# Substitutions in a minibinder against 3-dehydroquinate dehydratase

The target was bacterial 3-dehydroquinate dehydratase.

Target sequence: MTSTTTVLILNGPNLNMLGTREPEIYGTTSLGDIEAACRKHAAGLGMDIDFRQSNSESELIGWVQAAGDGIRGLIINAGAYTHTSIALLDALRTISQPIIEVHLSNIFRREAFRRHSFVAEAATGVICGLGAAGYLLALDAIDSEAKAREAT

Starting binder sequence: MKKLELIVVVPDPDGNLKRIEINEDDEVSVYDPEGDEPIDDVSDSQLDFAERLWRSLLKLEREAR

This is the structural model for those sequences.
């Protein structure tokens, strides 16, 4: 084994309120439900997850910095910081492992200010509009990208 | 009622982002990330990423039934 099997999954501000707010946009699935589904799915792929949430920009940045290249990949739903945080983008650019950005809703059909993502400038790809399934697809993308990189 | 659709944003080799949408008829549409009108400019690597994830989504949906 030449690489870690842990995928770091970071969730930004307000995602701790999933399942109680704006169910017409986000549904009734809680962040805990998403974590459980991610852990089950990742186990089937031979991967562990480290699943975190913070409302603090500085804490998210610190977690990205601490992870470095010691992870198999990074999945991030940065919440509002997606659209505002150059600082988070700069931290993400230090990661050479695959980064997948996820959004529960279709950000291209919401307010105009949500259409732009700073995170996307560091991401391997962005998945949106699939609710919780987006995280599972992100795990598949990490698995595929990491295996492809090992084969080269 | 619930139509399955993949929506992803993927950089080309030069770093230019495209939004790729795939629907249940296997129709692929490409957009500038914030655009509303389809465009033709897409790289092979962008399509490969989107199509791999599309197959994954179809598999997840099949297994959930």
């Amino acid at each position: 084994m030449t690489s870690t099997t842990t995928v770091l999954i970071l969730n930004g501000p307000n995602l701790n309120m999933l399942g109680t707010r704006e169910p017409e946009i986000y549904g009734t699935t809680s962040l805990g439900d998403i974590e459980a589904a991610c852990r089950k799915h990742a186990a089937g792929l031979g991967m562990d997850i480290d699943f975190r949430q913070s409302n603090s920009e500085s804490e998210l940045i610190g977690w990205v910095q601490a992870a470095g290249d010691g992870i198999r990949g990074l999945i991030i739903n940065a919440g509002a910081y997606t659209h505002t945080s150059i600082a988070l983008l700069d931290a993400l650019r230090t990661i050479s492992q695959p980064i997948i950005e996820v959004h529960l809703s279709n950000i291209f059909r919401r307010e105009a200010f949500r259409r732009h993502s700073f995170v996307a400038e560091a991401a391997t790809g962005v998945i949106c509009g699939l609710g919780a399934a987006g995280y599972l697809l992100a795990l598949d993308a990490i698995d595929s990208e990491a295996k492809a990189r090992e084969a080269t | 009622m619930k139509k399955l659709e993949l929506i992803v944003v993927v950089p080309d080799p030069d770093g230019n982002l495209k939004r790729i949408e795939i629907n249940e008829d296997d129709e692929v549409s490409v957009y500038d990330p914030e655009g509303d009108e389809p465009i033709d400019d897409v790289s092979d690597s962008q399509l490969d990423f989107a199509e791999r994830l599309w197959r994954s989504l179809l598999k997840l949906e099949r297994e959930a039934r």

All structures and binding effects described here were computed, and none was measured.

## Trial 1: D26N

Given D26N, binding was expected to be about the same as for the starting design, which remained the running best. The binder's Asp26, in the third strand, had no stable contact with the target, and neither did asparagine. The substitution removed a negative charge while keeping nearly the same shape, and that charge apparently mattered little here.

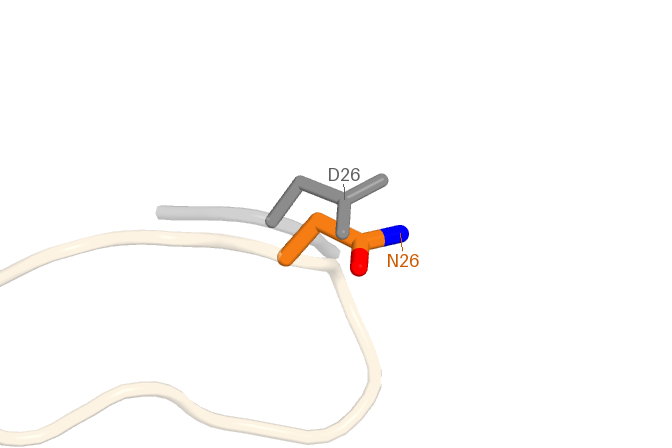
Close-up of D26N, with the old side chain in gray and the new one in orange; target residues, blue in these close-ups, are too distant to appear. Dashes in these pictures mark polar contacts in a single prediction; some don't hold up in repeat predictions, and the text doesn't count them.

## Trial 2: V8R

The binder with V8R was predicted to underperform the running best by a wide margin. Val8, in the binder's first strand, had rested against the target's Val126 and Ile127. With arginine there, the binder could not be placed reliably on the target. A long, charged side chain was probably a poor match for this nonpolar stretch of strand, though there were no trustworthy new contacts to confirm it.

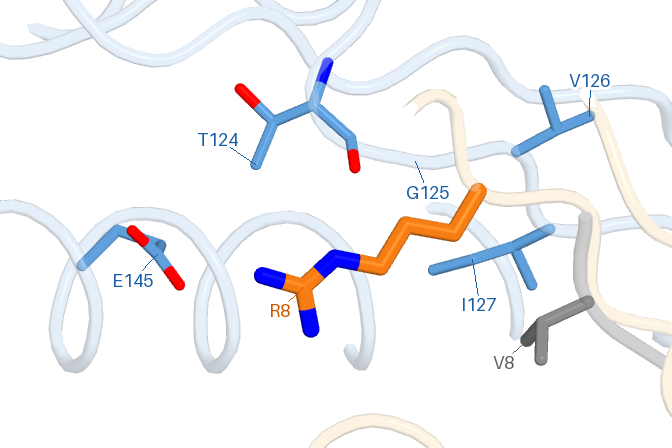
V8R, with the variant laid onto the earlier design's pose, beside target residues Thr124, Gly125, Val126, Ile127 and Glu145.

## Trial 3: V8L

For the V8L variant, predicted binding deteriorated, and Val8 stayed. Leucine kept the hydrophobic character that had suited the target's Val126 and Ile127, yet the binder's placement was again uncertain. Leucine is a carbon larger than valine and lacks the branch next to the backbone that favors a strand. Together with V8R, this suggested that size and shape mattered at position 8 as well as hydrophobicity.

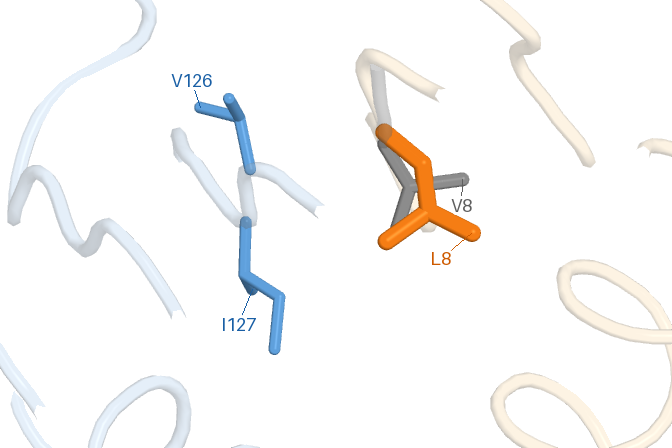
V8L beside the target's Val126 and Ile127.

## Trial 4: F49W

Modelled binding under F49W was greatly improved, and this variant became the running best. Phe49, in the binder's helix, had lain against the target's Ile100 and Gly125. Tryptophan kept both contacts and added a hydrogen bond to the target's Glu145.

Unlike phenylalanine, tryptophan has a ring NH that can donate a hydrogen bond to a carboxylate. Its broader ring can also cover more of the surface that a glycine leaves exposed. The gain plausibly came from adding a polar interaction without giving up the nonpolar ones.

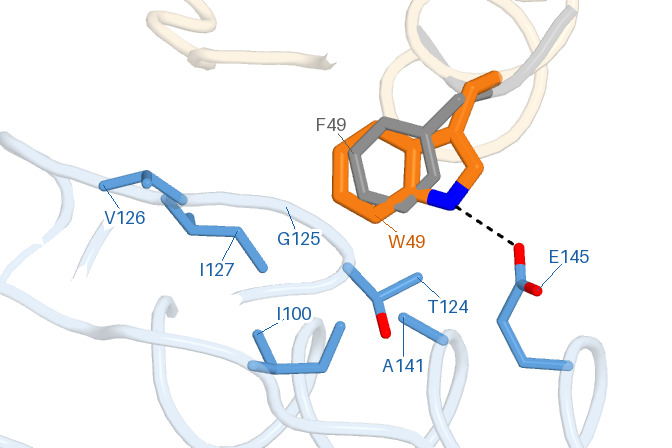
F49W among target residues including Ile100, Gly125, Ile127, Ala141 and Glu145.

## Trial 5: D14N

Given D14N, the expectation was essentially unaltered binding, so the running best still carried F49W alone. Position 14 lay in a binder loop, where neither aspartate nor asparagine engaged the target consistently. As at position 26, neutralizing a side chain with no partner across the interface made little difference.

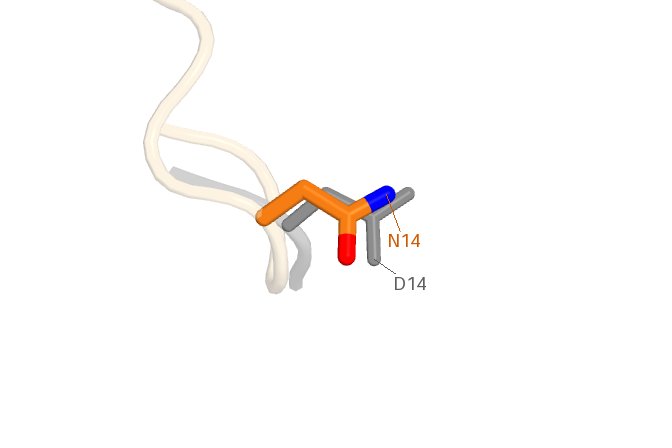
D14N, with no target residue near enough to be drawn.

## Trial 6: L6A

The binder with L6A fell far short of the running best in predicted binding, and Leu6 was retained. This first-strand leucine had only grazed the target's Leu130 and Leu137, and alanine grazed just Leu130. Elsewhere, the binder's Val8 lost contact with the target's Ile127, and its Trp49 lost the hydrogen bond to the target's Glu145.

Leucine's bulk may have braced the binder's strand and helix in their binding positions. A residue with little direct contact can still support those that make more.

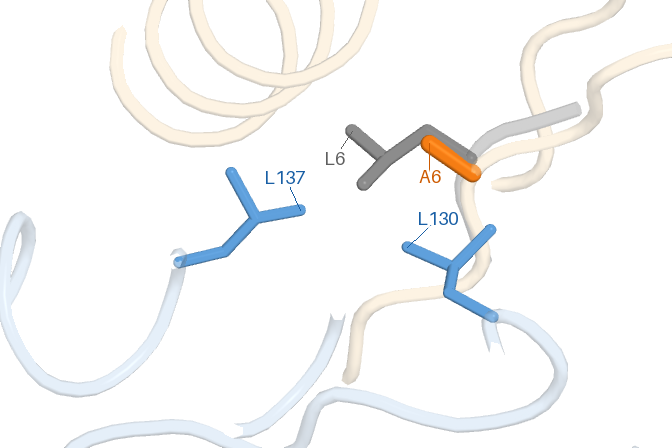
L6A near the target's Leu130 and Leu137.

## Trial 7: L57W

For the L57W variant, computed binding deteriorated sharply, and the substitution was dropped. Leu57, in the binder's helix, had nestled against the target's Leu130 and Leu137. Tryptophan touched the same residues, so the contacts alone did not explain the loss. One possibility was that its large, rigid ring fitted this patch less well than leucine did.

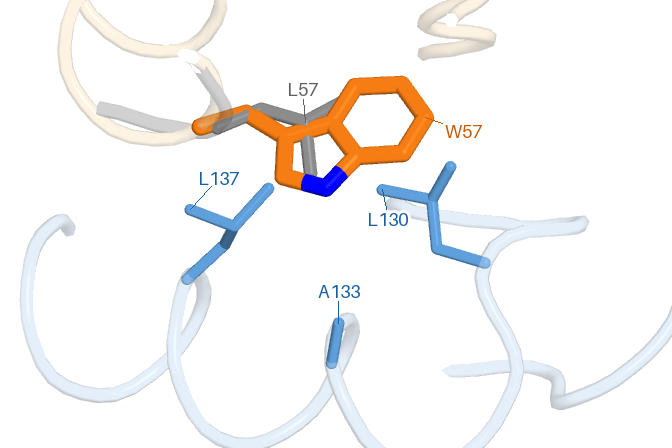
L57W with the target's Leu130, Ala133 and Leu137.

## Trial 8: R19A

Binding under R19A was predicted to be severely impaired, leaving the running best unchanged. Arg19, in the binder's second strand, had leaned on the target's Phe108 while sitting near the target's Arg115, another positive charge. Alanine made no lasting contact. The binder's Pro33 now pressed against Phe108, but its Trp49 lost the hydrogen bond to the target's Glu145.

Removing a charge near one of the same sign can look attractive. However, arginine's flat, charged tip can interact favorably with an aromatic ring, and its contribution here seemed to outweigh any repulsion.

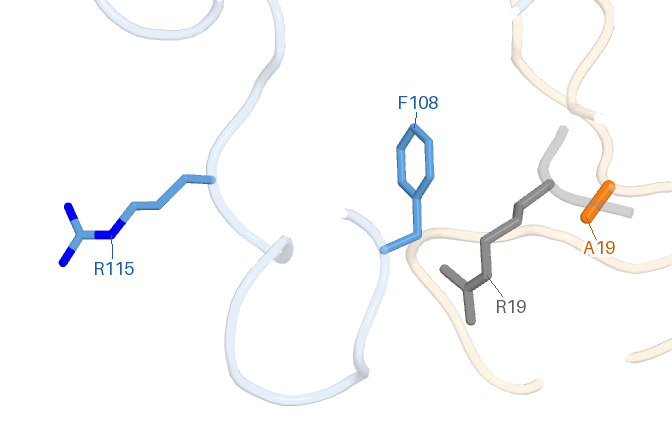
R19A beside the target's Phe108 and Arg115.

## Trial 9: E34D

Given E34D, binding was expected to diminish, and Glu34 was kept. From a binder loop, this glutamate had lain against the target's Arg115 and His116, with a backbone hydrogen bond to the former and a hydrogen bond to the latter. Aspartate only brushed them, and the binder's Leu17 also lost contact with the target's Ala120. Because aspartate has the same charge on a side chain one carbon shorter, the result suggested that reach was part of what made glutamate useful.

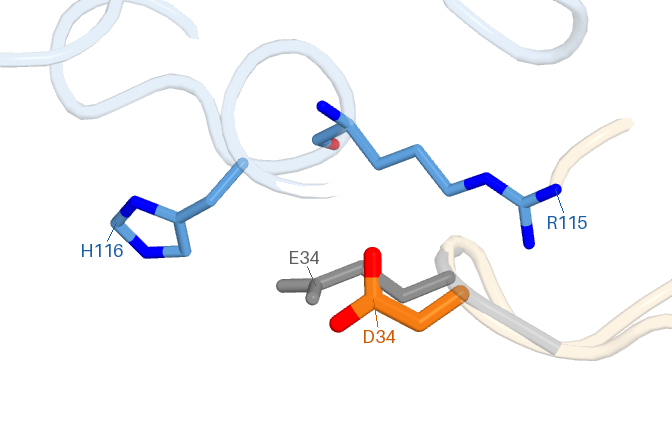
E34D next to the target's Arg115 and His116.

## Trial 10: V9Y

The binder with V9Y was predicted to bind much more weakly than the running best and was set aside. Val9, in the binder's first strand, had touched the target's Phe108 and Val126, and its backbone had hydrogen-bonded to that of Val126. Tyrosine gave no dependable bound arrangement. Paired strands must sit at a closely defined distance, which may have left too little room for an aromatic ring.

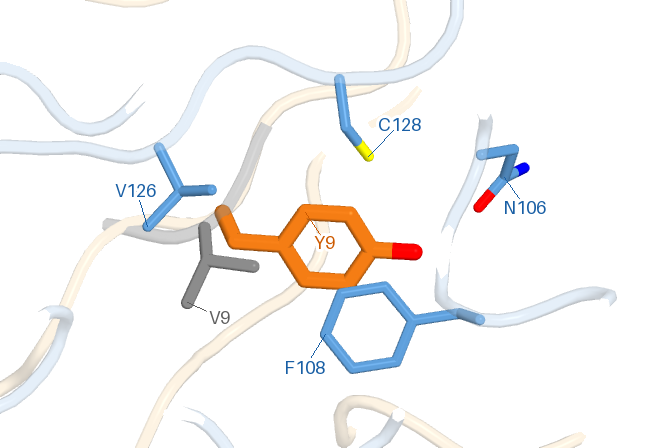
V9Y with the target's Asn106, Phe108, Val126 and Cys128.

## Trial 11: L57N

For the L57N variant, modelled binding weakened, so Leu57 remained in the binder's helix. Asparagine still met the target's Leu137 but no longer its Leu130. Farther away, the binder's Glu5 lost a salt bridge to the target's Arg109, while binder residues Ile7 and Leu17 lost contact with target residues Phe108 and Ala120, respectively.

A polar amide finds no hydrogen-bond partner among leucine side chains. Taken with L57W, this pointed to a preference for a medium-sized hydrophobic residue.

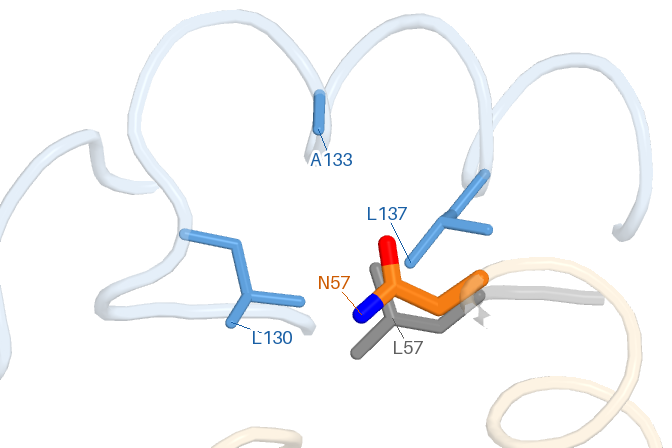
L57N beside the target's Leu130, Ala133 and Leu137.

## Trial 12: E34M

Predicted binding under E34M was impaired, and the running best stood. Methionine in this binder loop preserved the packing against the target's Arg115 and His116, along with the backbone hydrogen bond to Arg115, but not the hydrogen bond to His116. Aspartate had offered charge without length, and methionine offered length without a carboxylate. The position appeared to benefit from having both.

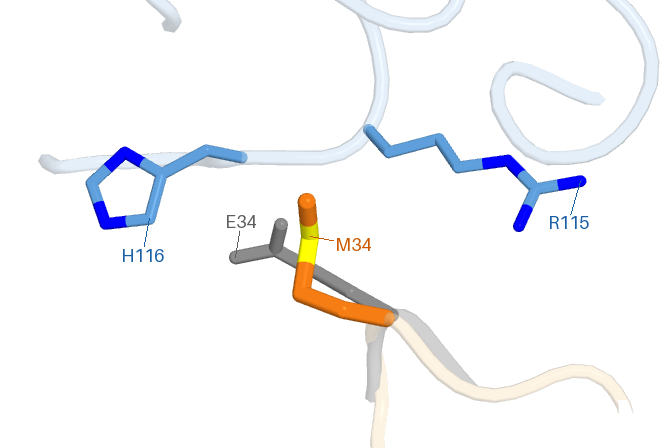
E34M with the target's Arg115 and His116.

## Trial 13: R19I

Given R19I, much weaker binding was expected, and Arg19 stayed in the binder's second strand. Isoleucine maintained contact with the target's Phe108, and the binder's Pro33 also settled against that ring. However, the binder's Ile7 lost its contact with Phe108, and its Glu34 lost both the packing and the backbone hydrogen bond with the target's Arg115.

Simply touching Phe108 was evidently insufficient. Since alanine had also fared poorly, arginine's length or charged tip may have helped organize this region.

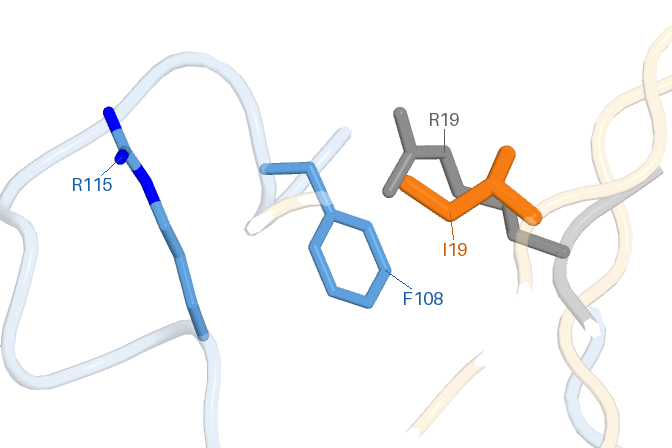
R19I near the target's Phe108 and Arg115.

## Trial 14: P33L

The binder with P33L trailed the running best in computed binding and was not carried forward. Pro33, in a binder loop, had only skimmed the target's Phe108, whereas leucine made fuller contact. Next door, however, the binder's Glu34 lost its hydrogen bond and packing with the target's His116. Proline restricts the backbone and may have held the loop in a shape that served Glu34, a role apparently worth more than the added nonpolar contact.

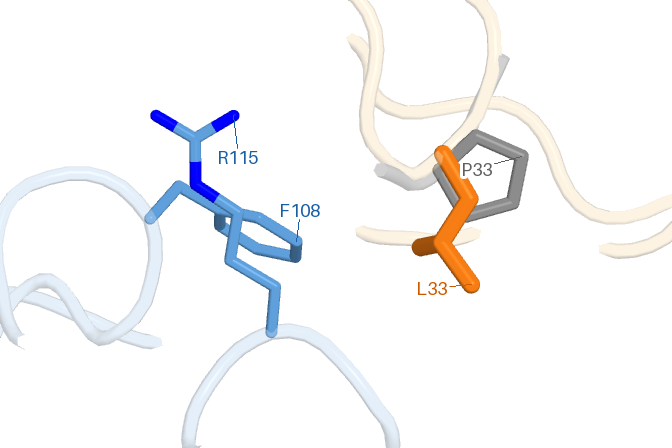
P33L beside the target's Phe108 and Arg115.

## Trial 15: M1S

For the M1S variant, predicted binding improved, making M1S+F49W the running best. Neither methionine nor serine, in the loop at the binder's N terminus, had a persistent contact with the target, so the contacts did not account for the gain. A small polar residue may suit a chain end better than a hydrophobic one, but that remained conjecture.

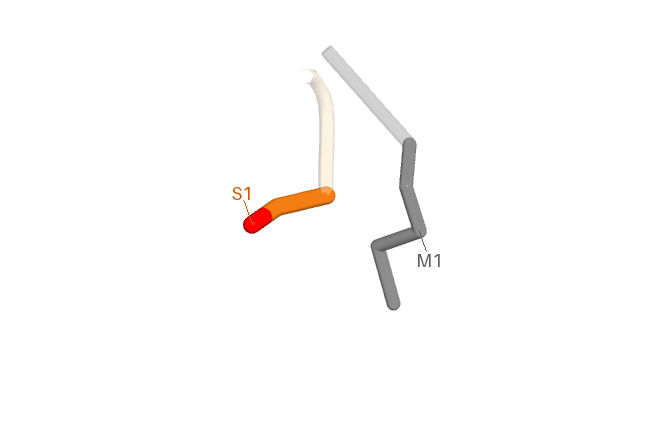
M1S, with no target residue close enough to be shown.

## Trial 16: V9W

Binding under V9W was computed to be heavily impaired, and Val9 was retained. Valine had fitted against the target's Phe108 and Val126 and paired with the Val126 backbone, but with tryptophan the binder's position on the target was uncertain. This echoed V9Y and strengthened the inference that this first-strand site had little room for a large aromatic side chain.

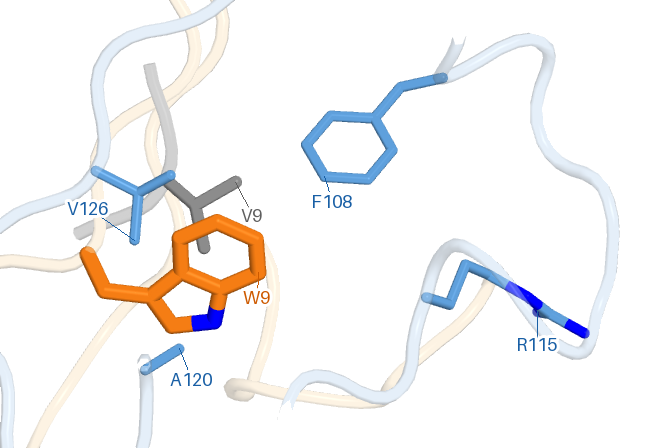
V9W among the target's Phe108, Arg115, Ala120 and Val126.

## Trial 17: E5T

Given E5T, binding was expected to be roughly unaltered, and the substitution was not adopted. In the running best, the binder's first-strand Glu5 made only glancing contact with the target's Leu130, and threonine did the same. The salt bridge from Glu5 to the target's Arg109, seen before M1S was added, was no longer a steady feature, which may explain why the charge was dispensable.

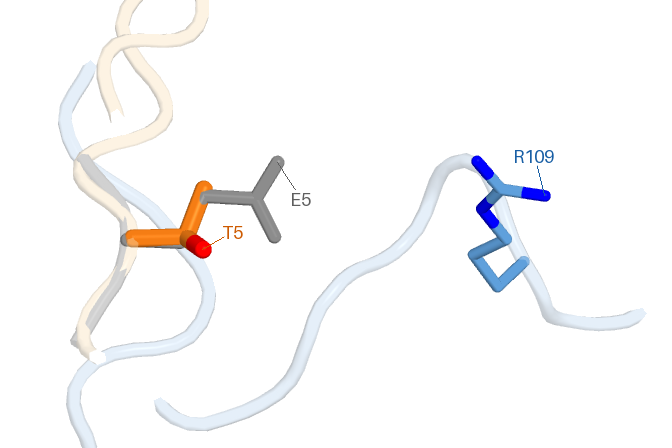
E5T near the target's Arg109.

## The final design: M1S+F49W

The best design overall carried M1S+F49W. It was predicted to bind far better than the starting design, and its interface was modelled with confidence. Each substitution had been tested as a separate step, with F49W giving the larger predicted gain.

Final binder sequence: SKKLELIVVVPDPDGNLKRIEINEDDEVSVYDPEGDEPIDDVSDSQLDWAERLWRSLLKLEREAR

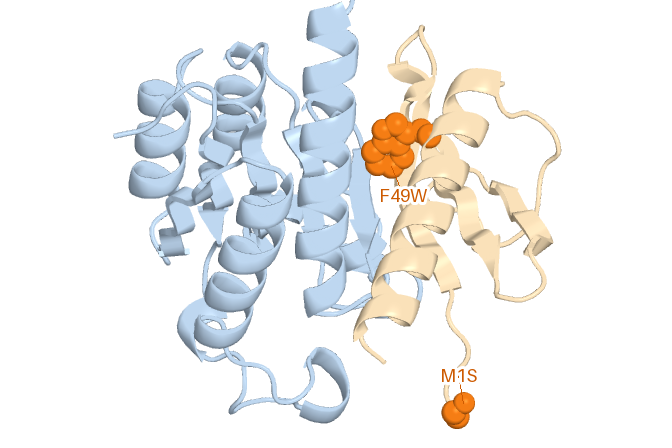
The whole final complex, with the target in pale blue, the binder in pale orange and the side chains changed by M1S+F49W as orange spheres.

## What this target wants from a binder

The predictions favored a binder strand paired with the target's strand, through backbone hydrogen bonds from binder Ile7 and Val9 to target Cys128 and Val126, respectively. Compact valines were preferred at binder positions 8 and 9, with Leu6 as a likely support.

Along the binder's helix, they favored tryptophan at position 49, covering the target's Ile100 and Gly125 while hydrogen-bonding to its Glu145. The binder's Leu53, Leu57 and Leu60 covered the hydrophobic patch around the target's Leu137. Of these, only Leu57 was varied, and a medium-sized nonpolar side chain suited it best.

Around the target's loops, they favored Arg19 against target Phe108, and Pro33 followed by Glu34, whose length and carboxylate seemed to suit target Arg115 and His116. Salt bridges from binder Glu21 to target Arg109 and from binder Asp36 to target Arg115 were also present, though no trial substituted these residues. Away from the interface, serine was preferred to methionine at position 1 for unclear reasons, while removing the charge at position 5, 14 or 26 mattered little.

The predictions argued against enlarging the binder's Val8 or Val9, trimming Leu6, making position 57 bulky or polar, and exchanging Arg19, Pro33 or Glu34 for residues that kept only part of their chemistry or shape.